User: The target is a bacterial transcriptional repressor: MSADLAELHHIADRRLRDATLVYTKGRRELVELLAGLTRPATMPELLELRPRLTQSSMYRNMTDLETVGVVQKVVGADDRTRYELAEDLIGHHHHSICTRCGAVDDFVVPARTEKTLEAALAKALGDSGFQPTGHRLDVVGVCASCS

The starting nanobody, numbered sequentially along the chain like the target, is: EVQLVESGGGVVQPGGSLRLSCAASGFGSRLRNMYWYRQAAGIERELIASIVGLLPAEYVDSVKGRFTISRDNSENTMYLQMNSLRAEDTGLYYCARGSGLSLRPLEISESEIDYWGQGTLVTVSS

Expert: All structures and effects described here come from computation, not from experiment.

User: What does Ser102Asp do in the binder's CDR3?

Expert: It is predicted to be neutral. Ser102 only grazes target Gly36 and Leu49, while aspartate rests against Leu49 and forms a salt bridge with target Arg50. The new contacts bring no net gain, so the starting design remains the parent.

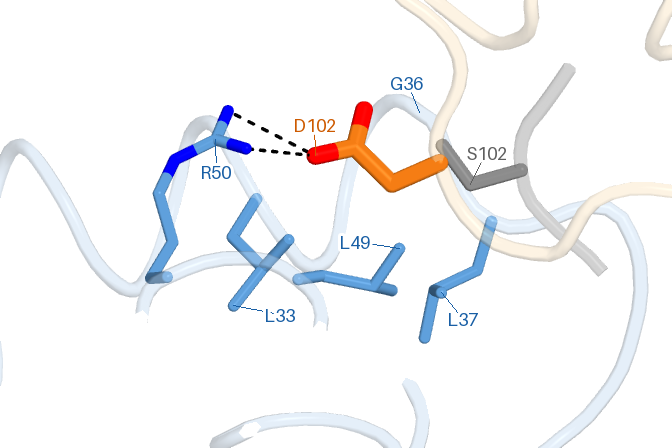
Ser102Asp near target Leu49 and Arg50, with the old side chain in gray, the new one in orange and target residues in blue. Here and below, any dashes link polar atoms that lie close in one sampled model; the discussion ignores those that don't recur across predictions.

User: What about Gly28Ser in CDR1 with Leu103Gly in CDR3?

Expert: This mutant scores above the parent and replaces it. Position 28 goes from brushing target Asp106, Phe107 and Val108 to brushing only Phe107. Leu103 has no stable contact, whereas glycine lightly touches target Gly36 and Thr38, and binder Leu54 gains packing against target Ile90. Shedding an unused side chain may help the binder settle, but neither substitution can be credited alone.

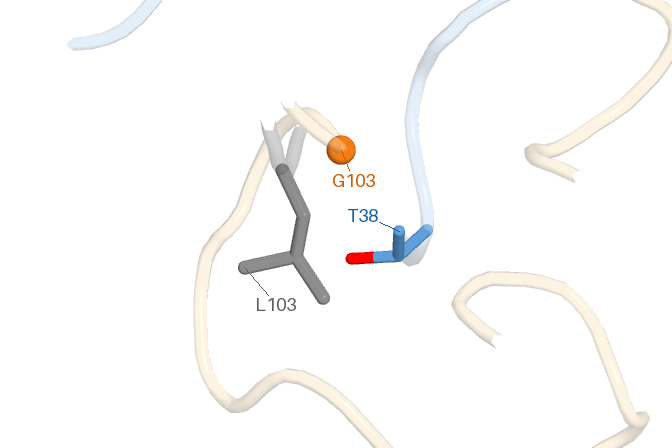
Leu103Gly beside target Thr38.

User: And Arg30Tyr in CDR1 with Ser102Arg?

Expert: The pair scores level with the parent and is not kept. Tyrosine preserves the hydrogen bond to the target's Ile90 backbone and the packing against His93, Asp106 and Val108, but loses the Asp106 salt bridge, which suggests that this charge pair is dispensable. Arg102 lies against target Leu49, as serine does in this parent.

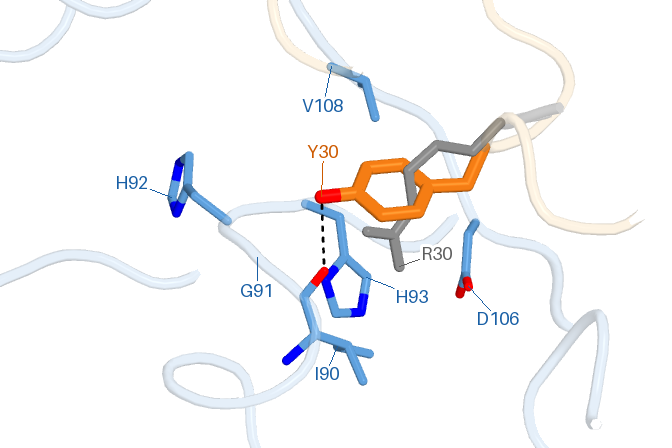
Arg30Tyr among target Ile90, His93, Asp106 and Val108.

User: How does Arg30Phe fare with Arg32Lys, also in CDR1?

Expert: The calculation has no real preference, so the parent stays. Phenylalanine retains contact with target His93 and Val108 but gives up arginine's hydrogen bond and salt bridge. Lysine keeps the contact with target Thr38 and its own salt bridge to Asp106, while losing a hydrogen bond to the Leu37 backbone.

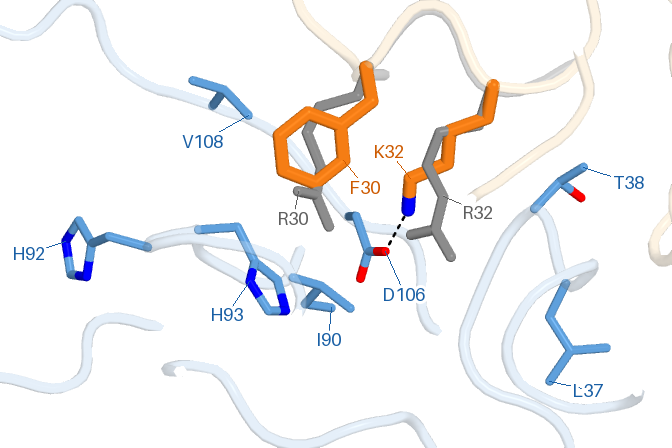
Arg30Phe and Arg32Lys with target Leu37, Thr38, His93, Asp106 and Val108.

User: What happens with Gly53Ile in CDR2?

Expert: It is strongly disfavored by the calculation. Gly53 sits just within reach of target Ala35 and Leu37, and the mutant cannot be placed reliably on the target. A bulky, branched side chain probably has no room where the loop approaches so closely. Glycine stays.

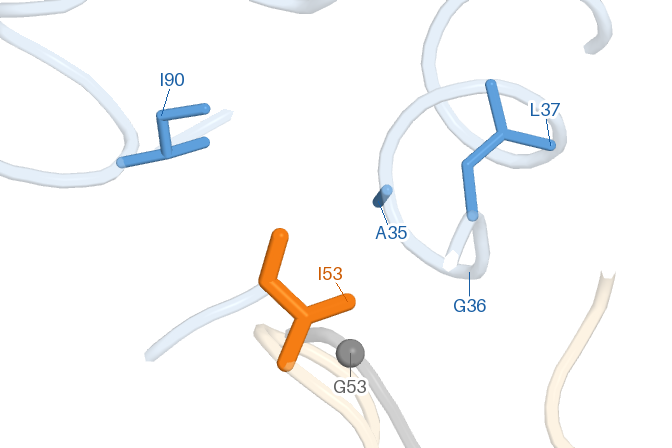
Gly53Ile near target Ala35, Gly36, Leu37 and Ile90.

User: And Leu55Glu in CDR2 with Leu101Gly in CDR3?

Expert: The mutant scores far below the parent and is dropped. Leu55 normally covers target Ala35 and Gly36, while Leu101 nestles among target Leu37, Arg39, Ala41, Glu45 and Leu49, its backbone hydrogen-bonded to Thr38. No dependable binding geometry emerges for the mutant. Losing two hydrophobic contacts is a plausible cause, though their shares cannot be separated.

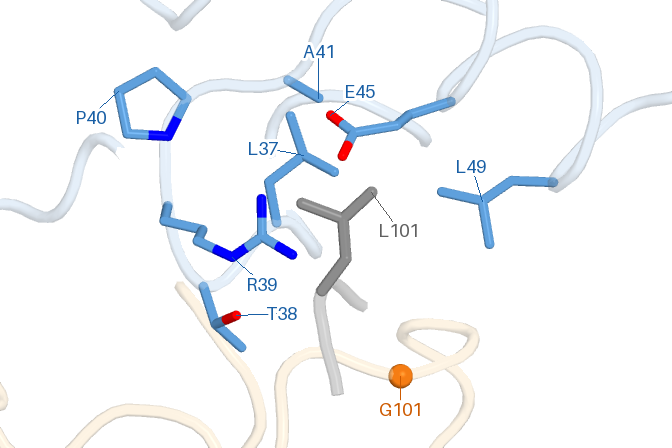
Leu101Gly laid onto the parent's pose, near target Leu37, Thr38, Arg39, Ala41, Glu45 and Leu49.

User: What about Ser29Asn in CDR1 with Leu55Ile?

Expert: Together they are predicted to be deleterious, and neither is kept. Ser29 has no lasting contact, and asparagine merely skims target Asp106, Phe107 and Val108. Isoleucine turns leucine's packing against target Ala35 and Gly36 into a faint touch, so shape may matter here as well as hydrophobicity.

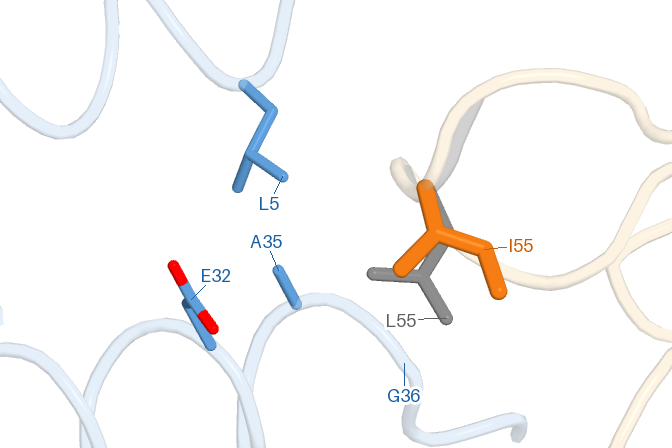
Leu55Ile facing target Leu5, Glu32, Ala35 and Gly36.

User: And Ser29Tyr with Leu55Thr?

Expert: This pair also underperforms in silico, leaving the parent in place. Tyrosine adds only glancing contact with target Phe107 and Val108, and threonine hardly reaches target Ala35 and Gly36. Threonine and isoleucine both branch next to the backbone and may cover this helical surface less well than leucine, although position 29 changes in both mutants too.

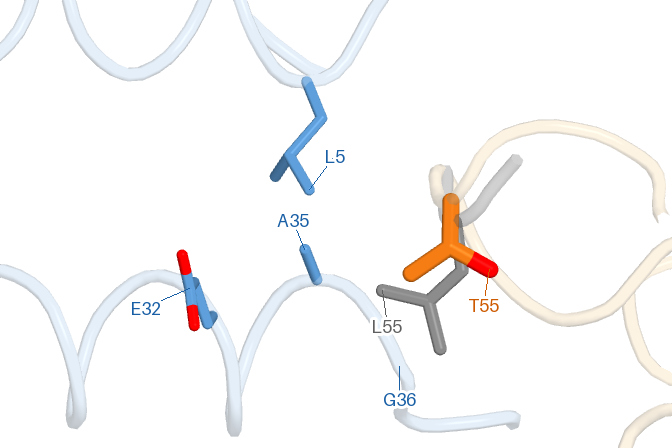
Leu55Thr facing target Leu5, Glu32, Ala35 and Gly36.

User: What does Leu101Phe do on its own?

Expert: It is computed to be unfavorable, so leucine stays. Phenylalanine still meets target Arg39, Glu45 and Leu49, but loses Leu37, Ala41 and one of the hydrogen bonds to Thr38. The rigid ring seems unable to sit as snugly in this site.

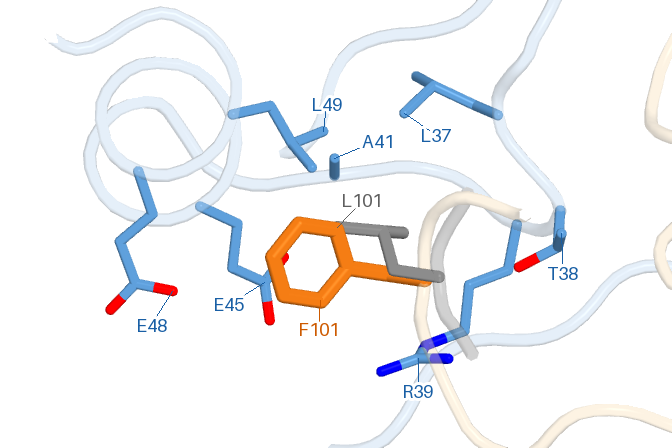
Leu101Phe among target Leu37, Thr38, Arg39, Ala41, Glu45 and Leu49.

User: How about Ser28Ala?

Expert: The prediction is neutral, and serine is retained. Its light touch on target Phe107 gives way to a backbone hydrogen bond between alanine and target Val108. Either small residue appears acceptable.

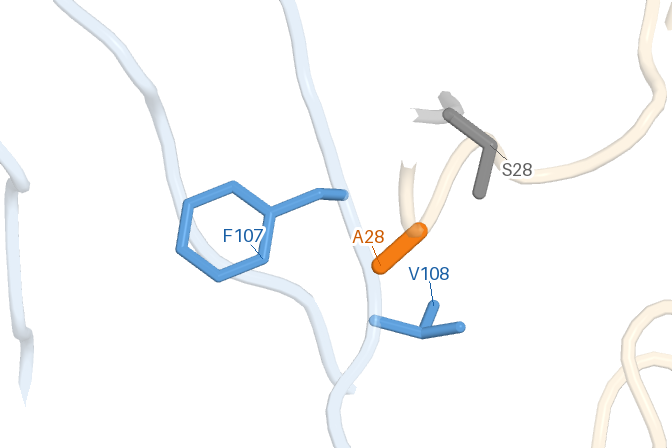
Ser28Ala beside target Phe107 and Val108.

User: What does Ser102Asp do in the current parent?

Expert: Here it is predicted to be beneficial, and the mutant becomes the parent. Aspartate trades serine's packing against target Leu49 for slight contact with Gly36 and Leu37. Elsewhere, binder Val52 meets target Gly36, the binder's Gly103 backbone bonds to target Arg50, and binder Gly100 changes how it bonds to target Thr38. Binder Arg32 loses its bond to target Leu37, and binder Leu54 its contact with target Ile90. The gain may lie in this rearrangement. Since the same substitution is neutral in the starting design, its effect appears to depend on the surrounding sequence.

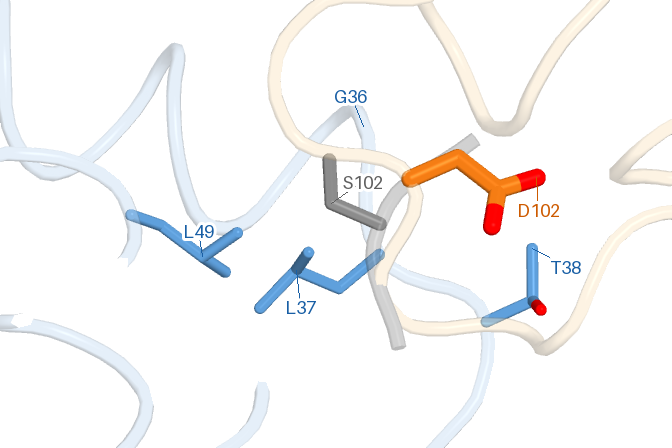
Ser102Asp near target Gly36, Leu37, Thr38 and Leu49.

User: What about Val52Gly with Leu55Thr, both in CDR2?

Expert: The mutant underperforms by a wide margin in silico and is discarded. Both original residues press against target Gly36, but glycine makes no steady contact and threonine holds only Ala35. The binder shifts, bringing its Leu31 onto target Asp106, Phe107 and Val108 and breaking hydrogen bonds to target Ala35 and Arg50. The two side chains together probably help position the loop.

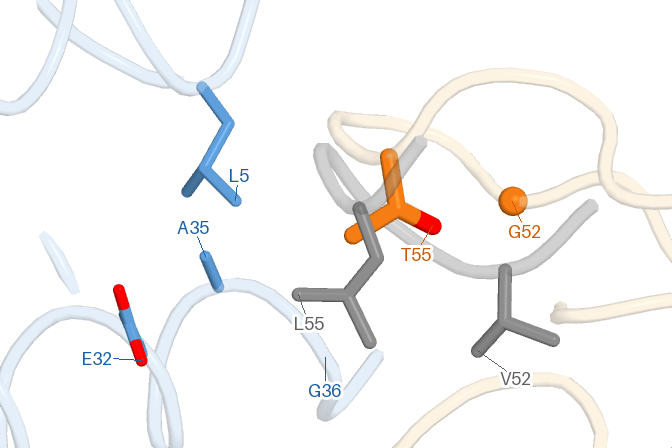
Val52Gly and Leu55Thr near target Leu5, Glu32, Ala35 and Gly36.

User: And Glu107Asp in the binder's CDR3?

Expert: It scores below the parent, so glutamate stays. Neither residue makes stable contact with the target. Binder Arg104 gains a hydrogen bond to the target's Leu49 backbone and binder Asn33 loses contact with target Thr38, but these changes do not clearly explain the result.

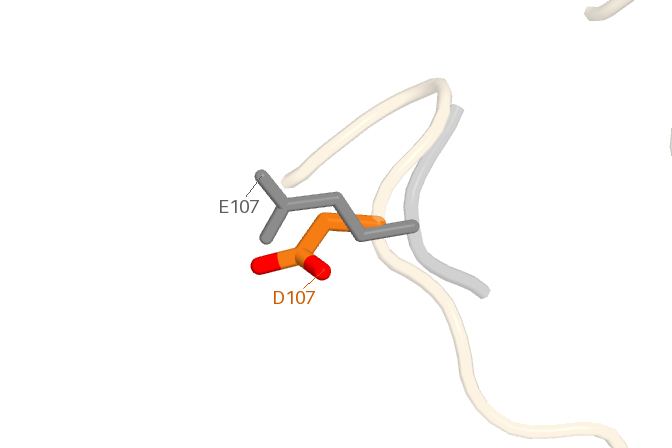
Glu107Asp, with no target residue close enough to be drawn.

User: How does Leu55Lys with Gly103Asn compare?

Expert: The combination is computed to be highly unfavorable and is not carried forward. Lysine keeps contact with target Gly36, loses Ala35 and puts a positive charge near Arg50. Asparagine loses the backbone hydrogen bond that glycine makes to that same arginine and finds no steady partner. Repulsion and poorer packing may both contribute, despite new hydrogen bonds from CDR1.

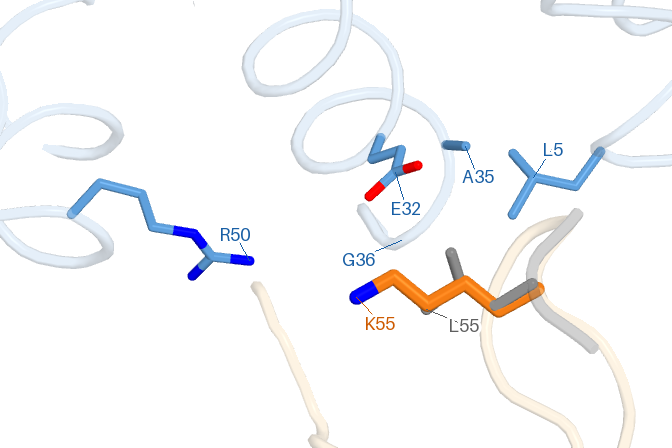
Leu55Lys near target Ala35, Gly36 and Arg50.

User: What about Arg30Phe with Asn33Ala, both in CDR1?

Expert: This mutant outperforms the parent in silico and takes its place. Phenylalanine exchanges arginine's polar bonds for packing across target Ile90, His93, Asp106 and Val108, while alanine loosens asparagine's contact with target Thr38. Binder Ser28 and Leu31 now rest against target Phe107 and Ile90, respectively, and binder Arg32 forms a salt bridge with target Asp105, although two CDR3 hydrogen bonds disappear. Arg30Phe is neutral alongside Arg32Lys in an earlier parent, so the ring alone cannot be credited. The loop may fit better as a whole.

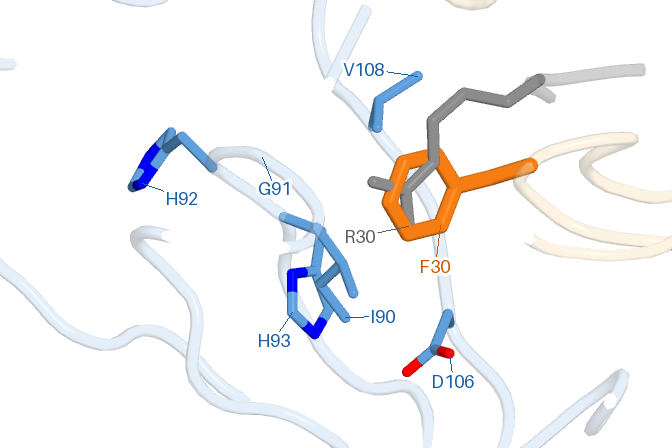
Arg30Phe among target Ile90, His93, Asp106 and Val108.

User: And Phe30Asn with Leu101Val?

Expert: The calculation disfavors them, and the parent stands. Asparagine abandons the ring's packing and instead hydrogen-bonds to the target's Thr38 backbone. Valine keeps the backbone bonds to target Thr38 and the contacts with Arg39 and Ala41, but no longer reaches Leu37, Glu45 or Leu49. Both smaller side chains probably bury too little surface.

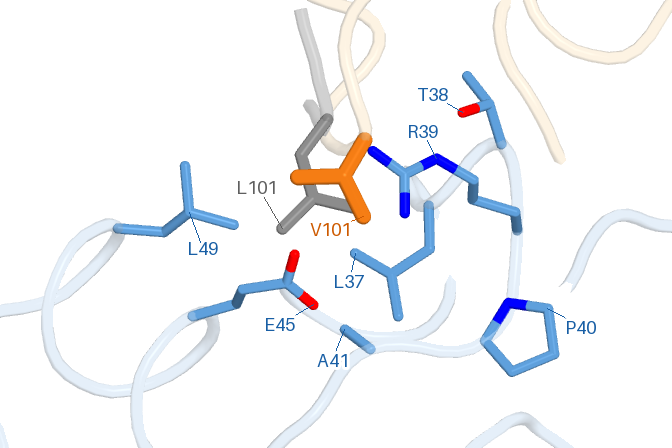
Leu101Val among target Leu37, Thr38, Arg39, Ala41, Glu45 and Leu49.

User: What happens with Phe30Ile and Leu31Pro in CDR1?

Expert: They are predicted to be severely deleterious and are not kept. Neither new residue holds a target contact, so the ring's broad packing and leucine's contact with target Ile90 both vanish. Binder Ser28 also leaves target Phe107, and binder Arg32 switches from target Asp105 to Asp106. Proline may distort the loop, but its effect is not isolated.

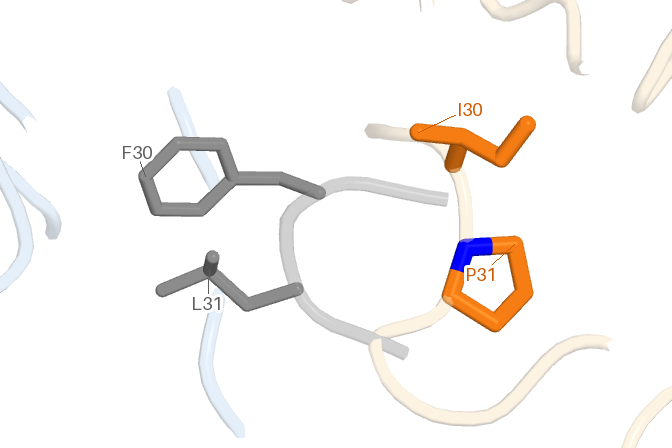
Phe30Ile and Leu31Pro, with the parent laid onto the new pose and no target residue close enough to be drawn.

User: Which design is best overall?

Expert: The one carrying Gly28Ser, Arg30Phe, Asn33Ala, Ser102Asp and Leu103Gly scores far above the start, and its interface is predicted with confidence.

Its sequence is: EVQLVESGGGVVQPGGSLRLSCAASGFSSFLRAMYWYRQAAGIERELIASIVGLLPAEYVDSVKGRFTISRDNSENTMYLQMNSLRAEDTGLYYCARGSGLDGRPLEISESEIDYWGQGTLVTVSS

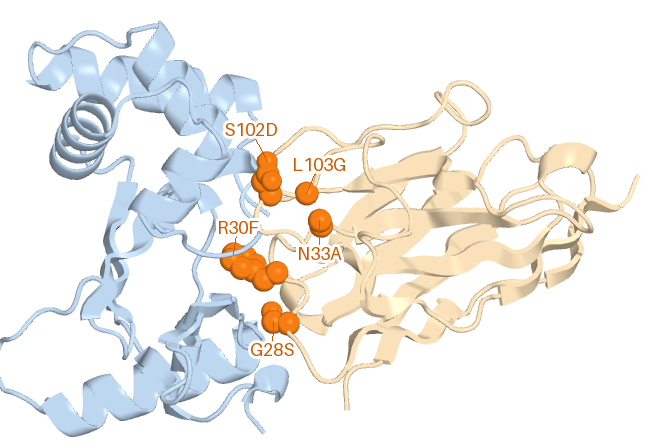
The whole final complex, with the target in pale blue, the binder in pale orange and side chains that differ from the start as orange spheres.

User: What does this target want from a binder?

Expert: The predictions favor well-fitted hydrophobic side chains at three sites. In CDR3, Leu101 fills the space among target Leu37, Arg39, Ala41, Glu45 and Leu49, while its backbone and that of binder Gly100 bond to target Thr38. Nearby, binder Asp102 is favored once Ser28 and Gly103 are present, and it ends up against target Leu49.

In CDR2, Val52, Leu54 and Leu55 cover target Ala35 and Gly36, and the loop appears to need the compactness of Gly53. In CDR1, Phe30 spans target Ile90, His93, Asp106 and Val108, supported by binder Leu31 and by a salt bridge from binder Arg32 to target Asp105. Position 30 seems to need a large side chain more than a charge, and the favored design pairs it with alanine at 33.

The predictions argue against bulk at binder position 53, phenylalanine at 101 and shortening Glu107, the last for unclear reasons. On the weaker evidence of paired substitutions, they also discourage shrinking Val52 or Leu101, putting a charged or beta-branched residue at 55, and placing asparagine or isoleucine at 30 or proline at 31.